# Side-chain substitutions in a minibinder against a zeta toxin domain

An arginine projects from a glycine- and serine-containing loop at the binding site of the target, a bacterial zeta toxin domain-containing protein. Nearby helices add further arginines and nonpolar surface. All structures and binding effects described here are computed rather than measured, and may be mistaken.

Target sequence: MSPRIIIIAGPNGAGKTTFAREFLPFEADCPIFVNADLIAAGIAPFQPETVVFRAGRLMLQELAHHSAEGCSFAFETTLSGRSYAPMIDTWRANGYTVKLIFLSLASADEAVARVANRVRQGGHNIPTETIRRRFESGLIHFRDTYRHRVDFWQLFDNSGDSPLLIEERANP

Starting 72-residue binder: MKFEFYMAMGDDIIAVEDEDGTEYNYEVIYQGGTLSFYLKDRAKGITDDQLIDKALQYYPDAKSYKIIELDN

The predicted pose of the binder on its target:
């Protein structure tokens, strides 16, 4: 059986971490999960914004470690940049099956509202303009760049109480 | 001088390490066909073309670019 990489993607506030905690260990049998926000919170729990670049580098080191070991693993991203695209190509060339799960929201306004609610509950804040930009670019990159590079992808609407599958496809 | 391209917290970053081992992290944002590079502290000797050439490996469809020098 080929090792798997599961990418849990979507805008800030889409519920990626909650989805991952419920899905990966119980439904997907994939307990290894890498999340840069959690790394930053682990290094600097009261000021995670001070270690953003360090957390990003540690995440990349963890991904490299798991891929070198041939482990199945998952990670979380907004897909608002393109740097993962060549990494996906390399993982597939090395025998990984790569699955992309994209959790969408109805609008950037919903993403902003959800982040604001998370902040009221003690979560990490993100500037509104950044949330809106990442919402738009992540969806464009999912559609135009990333979904064509993976073995299998699923698009969910996560605006409601549970994820609703909108579309899925296996690529050749 | 060493260049890396990776994603930190949702955004693409060009990381530049100078000869002294000092690391500089520049945000790269692609929107509307334009690559924007946000430089807080410019690494000595870095050129705009080096940044652009690195990012074009990931954004070959870019049509224009902006170099934005951030204050302080």

The binder meets the site mainly through its first three strands, its first helix and adjoining loops. Every substitution is made in the binder and compared with the working design, the best so far, which is initially the starting sequence.

## 1. I29E

With I29E, the complex is predicted to be more loosely bound. The isoleucine, on the third strand, lies against target R133. Glutamate keeps that contact and adds a salt bridge, yet the variant is set aside. Nonpolar contact with the arginine's long side chain may be worth more here than an ion pair.

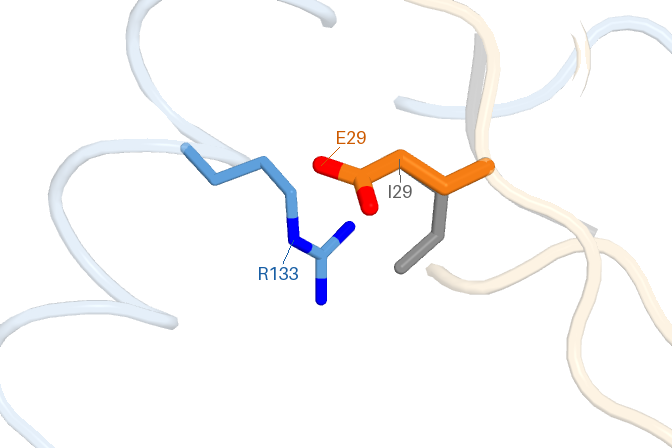
I29E beside target R133, with the old side chain gray, the new one orange and target residues blue. Throughout, dashed lines are the polar contacts of just the one model drawn; the description keeps to bonds found in a majority of the models.

## 2. D12N

The D12N variant is expected to bind far worse. On the second strand, D12 rests against target G81 and hydrogen-bonds to the backbone of R82 and S83 and to the S83 side chain. With asparagine, no reliable bound arrangement emerges. The loop probably needs a charged hydrogen-bond acceptor, which a similarly sized amide cannot replace. D12 stays.

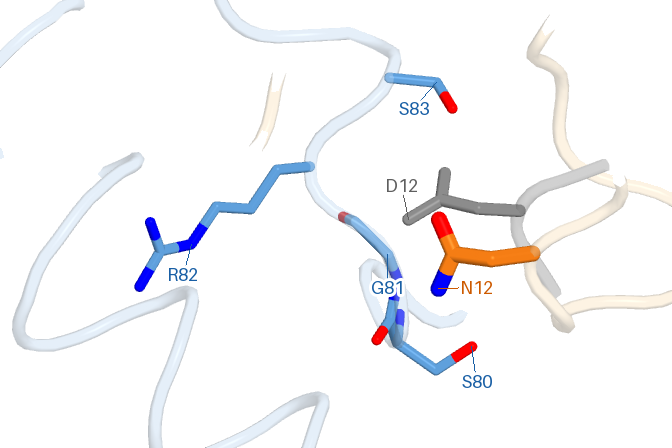
D12N with target S80, G81, R82 and S83.

## 3. I13E

Following I13E, predicted binding is reduced. Both side chains touch target F53 from the second strand, but a carboxylate is presumably a poorer partner for an aromatic ring than a branched hydrocarbon. Binder M7 gains contacts with target L79, S80 and Y84, while binder M9 loses target D37. Isoleucine is retained.

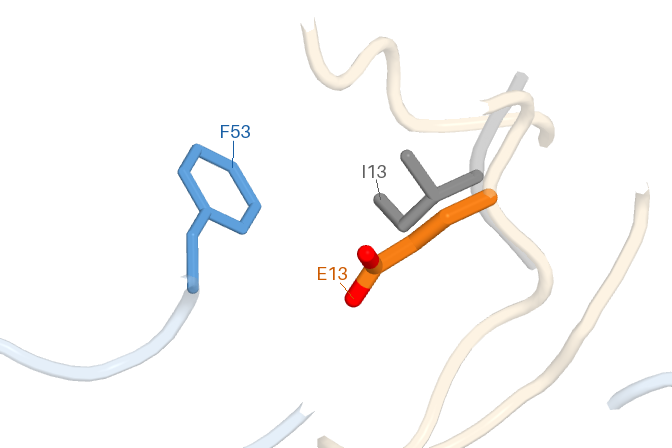
I13E beside target F53.

## 4. I14L

With I14L, the modelled complex seems about as tightly bound as before. Neither isomer makes persistent contact with the target from this second-strand position, and the substitution is not adopted.

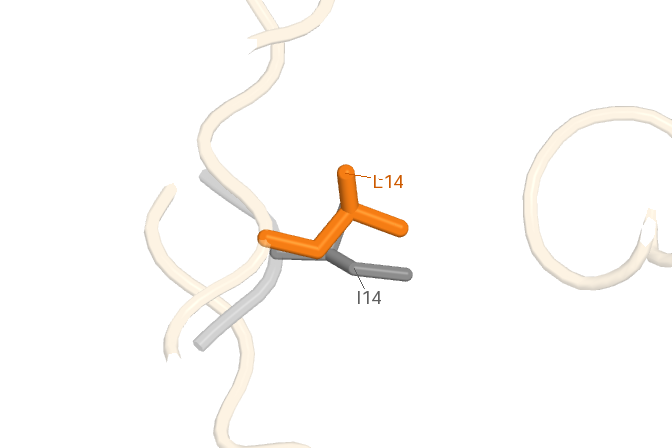
I14L, with no target residue close enough to draw.

## 5. Y59F

The Y59F variant is predicted to bind far worse. Y59, in the loop after the first helix, lies along target R82 and hydrogen-bonds to its backbone. Phenylalanine preserves the ring contact but loses the bond. Since the side chains differ only by a hydroxyl, that group appears to be an important anchor, and tyrosine stays.

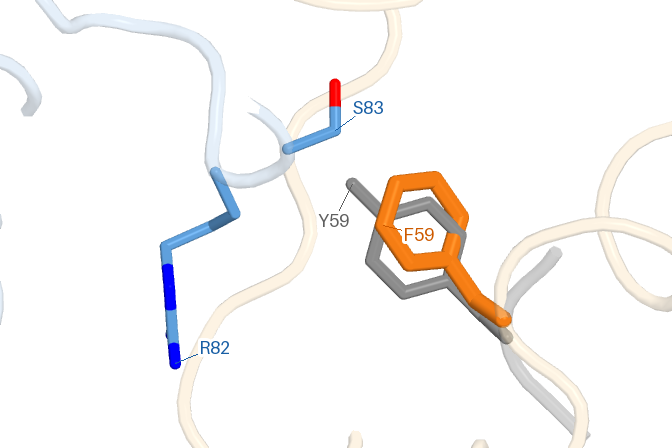
Y59F with target R82 and S83, the old binder superimposed on the new pose.

## 6. Y59W

Following Y59W, computed binding is weaker. Tryptophan also touches target R82 without bonding to its backbone. The surroundings shift: binder G10 gains a backbone hydrogen bond with target G81, and binder E27 pairs with target R133, while binder M7 and Y58 lose their backbone bonds to the target loop. The gains may explain why the penalty is smaller than with phenylalanine, but the variant is not kept.

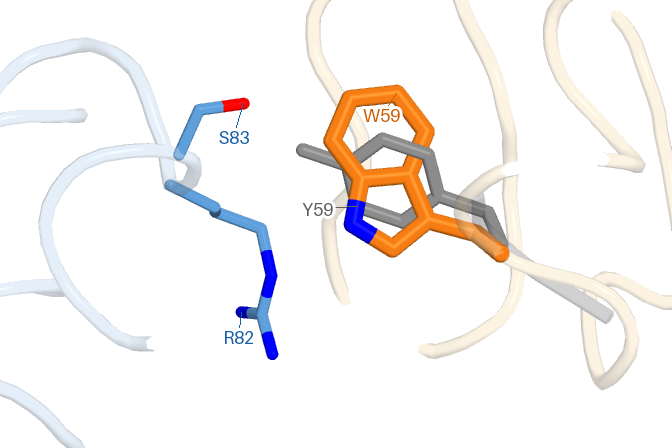
Y59W with target R82 and S83, the old binder superimposed on the new pose.

## 7. I29G

With I29G, the complex is expected to be more loosely bound. Removing the side chain ends steady contact with target R133, and contacts around binder F5, M7 and G10 rearrange. Together with I29E, this suggests a preference for nonpolar bulk, though glycine may also destabilize the strand. I29 remains.

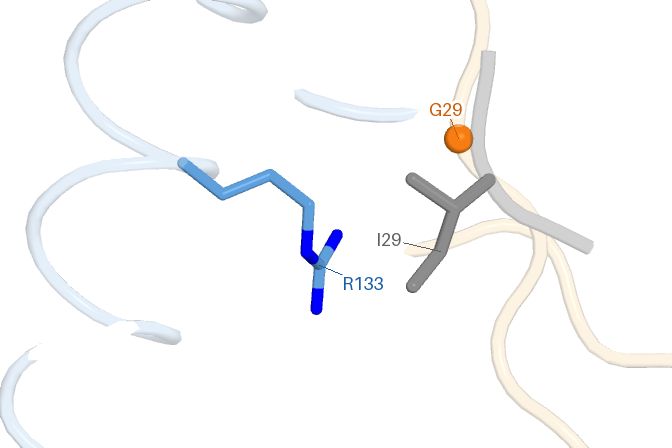
I29G beside target R133.

## 8. Y58E

The Y58E variant is predicted to bind less well. In the first helix, Y58 touches target S83 and P86, and its backbone hydrogen-bonds to R82. Glutamate keeps only the P86 contact. Binder G10 gains backbone bonds, but M7 and M9 lose theirs to target S83 and R134, respectively. The broad ring probably covers this patch better, and it is retained.

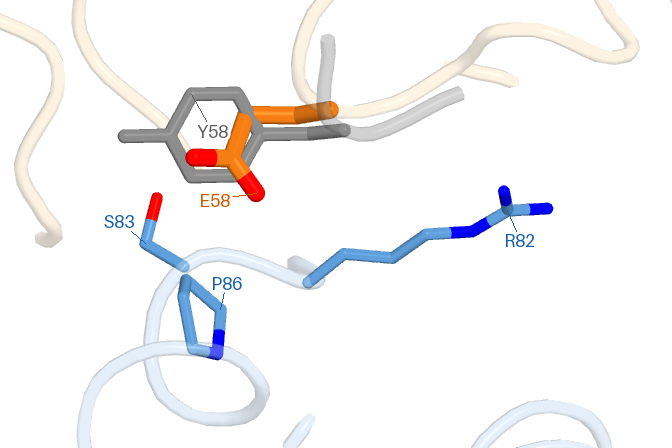
Y58E with target R82, S83 and P86.

## 9. Y59E

Following Y59E, predicted binding falls sharply. Glutamate touches target R82 and forms a salt bridge with it, but the hydrogen bond to its backbone disappears, as do the backbone bonds from binder M7 and M9. Like phenylalanine and tryptophan, glutamate apparently cannot stand in for a well-placed hydroxyl donor, even with a complementary charge. Y59 stays.

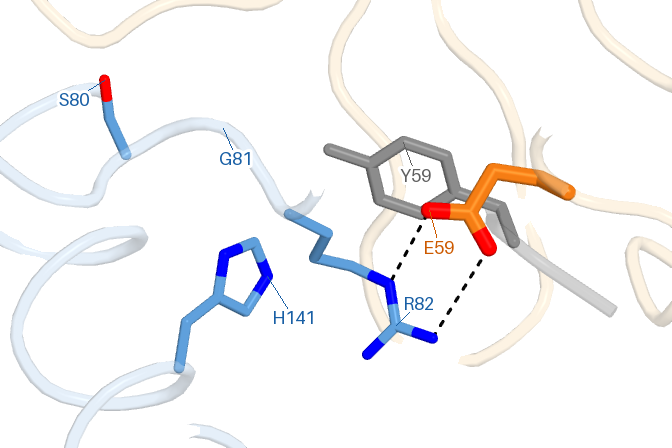
Y59E with target S80, G81, R82 and H141.

## 10. M7E

With M7E, the modelled complex seems more tightly bound. Methionine, on the first strand, touches target G81 and Y84, while its backbone bonds to S83. Glutamate gives up G81, keeps the other interactions and adds hydrogen bonds to target T77 and Y84. Binder G10 also gains a backbone bond to target T78, although M9 loses target D37. The carboxylate probably satisfies polar groups that methionine leaves unpaired. M7E enters the working design.

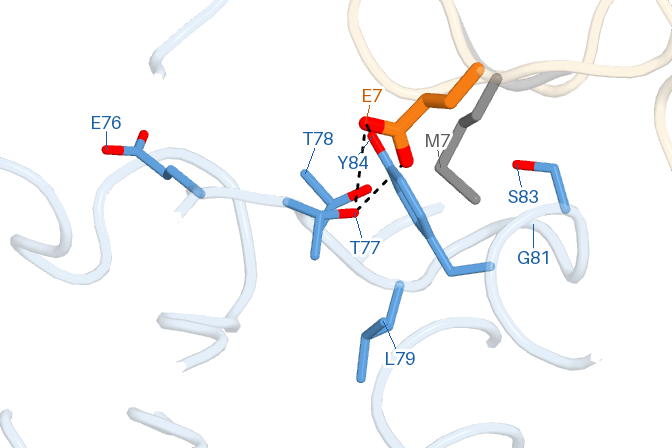
M7E with target E76, T77, T78, L79, G81, S83 and Y84.

## 11. F5L

The F5L variant, built on M7E, is expected to bind better. Either side chain touches target S83 from the first strand, but with leucine, binder D12 also fits against that serine. The smaller residue may let the loop settle closer, although the contacts offer only a partial explanation. F5L is carried forward.

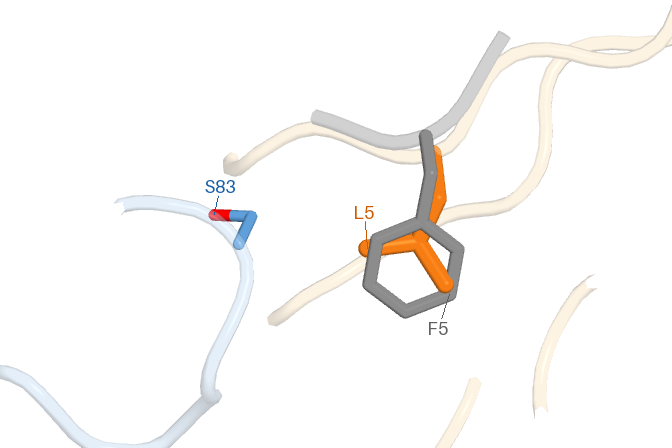
F5L beside target S83.

## 12. Y65E

Following Y65E, predicted binding is essentially unaltered. This fifth-strand position has no lasting target contact as either tyrosine or glutamate, so the added charge finds no partner across the interface. The working design is unchanged.

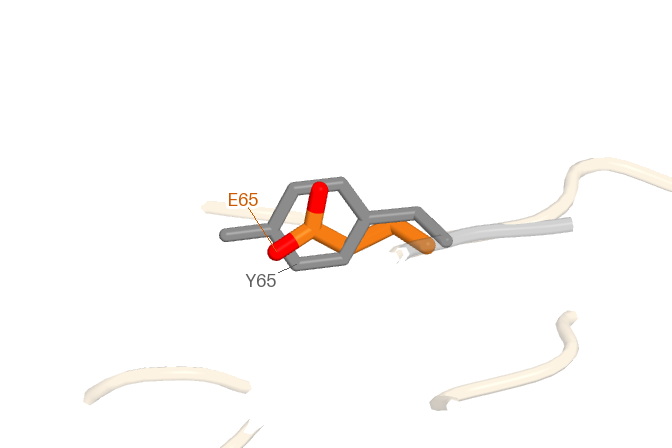
Y65E, with no target residue within drawing range.

## 13. N25P

With N25P, the computed complex seems about as tightly bound. Asparagine and proline both touch target F53 from the third strand. Proline often disrupts strands, but it appears tolerated here, without a clear advantage. N25 is kept.

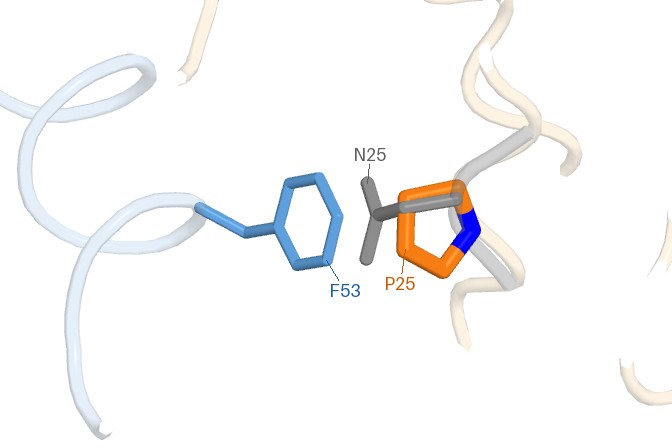
N25P beside target F53.

## 14. D41N

The D41N variant is predicted to bind about equally well. Neither residue engages the target steadily from this loop, which likely explains why the exchange that is so costly at position 12 matters little here. It is not adopted.

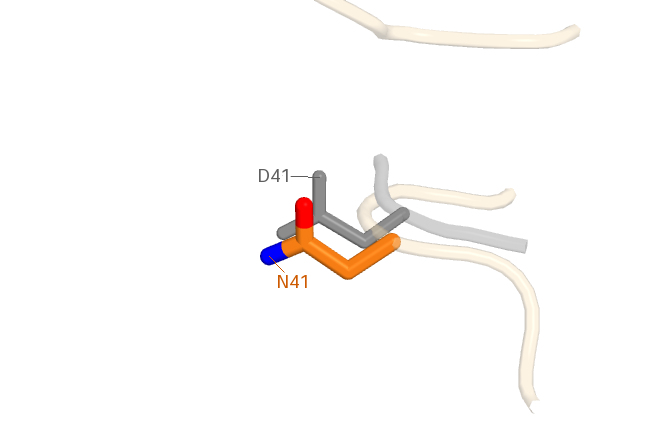
D41N, with no target residue near enough to show.

## 15. K63T

Following K63T, modelled binding is much the same. Lysine and threonine alike lack sustained target contact at this loop position, and removing the positive charge brings no evident benefit. K63 remains.

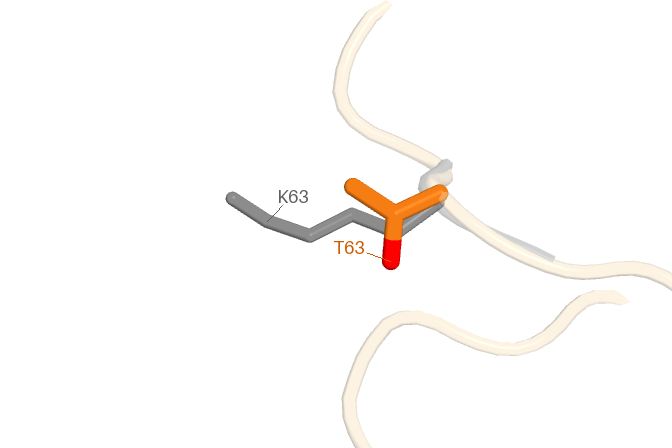
K63T, with no target residue close enough to draw.

## 16. D12S

With D12S, the complex is predicted to be more loosely bound. Serine only grazes target G81 and loses the aspartate's hydrogen bonds to R82 and S83. Binder G10 loses its bond to target T78, and binder D11 its salt bridge with target R133, despite new contacts from binder A8 and M9. As with asparagine, a neutral side chain seems unable to hold the loop, so D12 is retained.

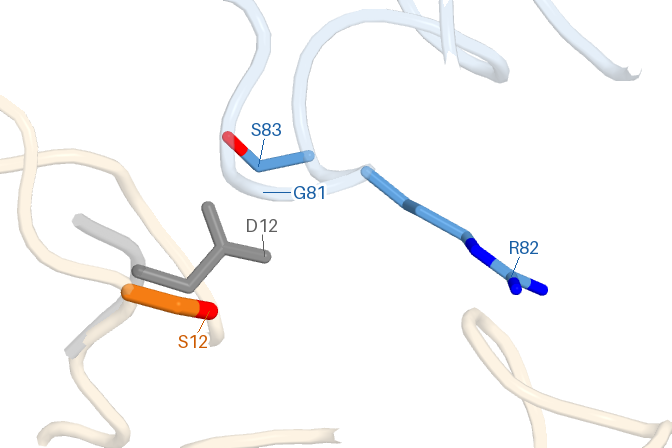
D12S with target G81, R82 and S83.

## 17. Q31D

The Q31D variant is expected to bind about equally well. Glutamine touches target R133 from the third strand, whereas the shorter aspartate makes no steady contact despite its charge. The lost contact appears dispensable, and the working design stands.

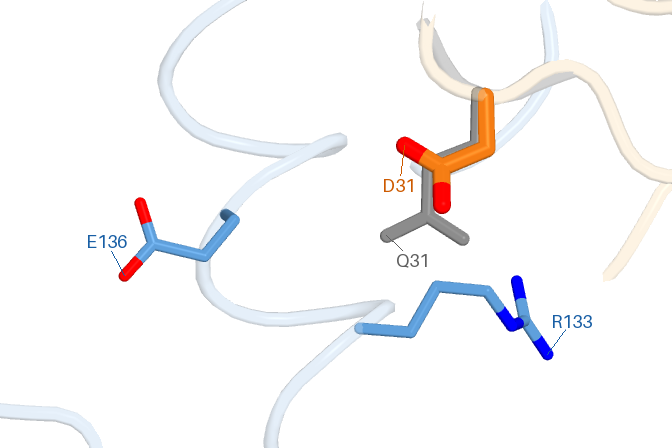
Q31D with target R133 and E136.

## The best design and what the target favors

The best design combines F5L and M7E, and its predicted binding is far better than that of the starting binder.

Final sequence: MKFELYEAMGDDIIAVEDEDGTEYNYEVIYQGGTLSFYLKDRAKGITDDQLIDKALQYYPDAKSYKIIELDN

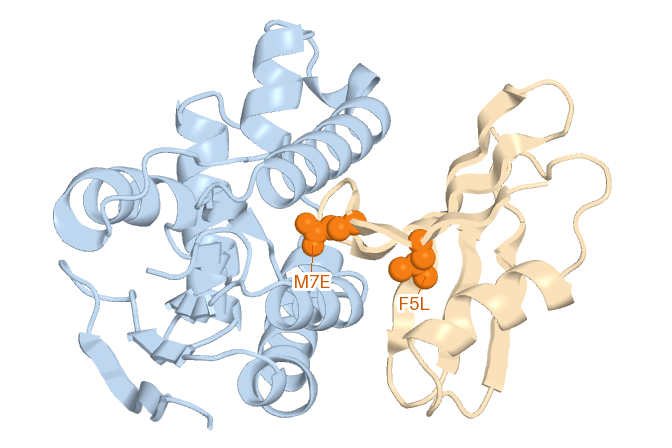
The final complex, with the target pale blue, the binder pale orange and the side chains that differ from the start as orange spheres.

The predictions favor precise hydrogen bonding in and around the target's T78–S83 loop. Binder position 12 calls for aspartate against the R82 and S83 backbone, and position 59 for tyrosine, whose hydroxyl reaches the R82 backbone. Glutamate is preferred to methionine at position 7, where it bonds to target T77 and lies against Y84 in the final model. Leucine is preferred to phenylalanine at position 5, beside target S83.

Around these anchors, the models favor nonpolar or aromatic surface: binder I13 against target F53, I29 against R133, and Y58 against R82, S83 and P86. Binder Y6 and M9 add further packing, while binder E4 and E23 pair with target R57, D11 with R133 and R134, and D61 with R82. None of these is substituted, so their individual contributions are unknown. The changes tried at binder positions 14, 25, 31, 41, 63 and 65 make little predicted difference.

The predictions argue against neutralizing D12, removing the Y59 hydroxyl, or trading packing side chains for acids simply because the site is rich in arginine. Even a new salt bridge does not appear to repay the loss of a well-fitted side chain.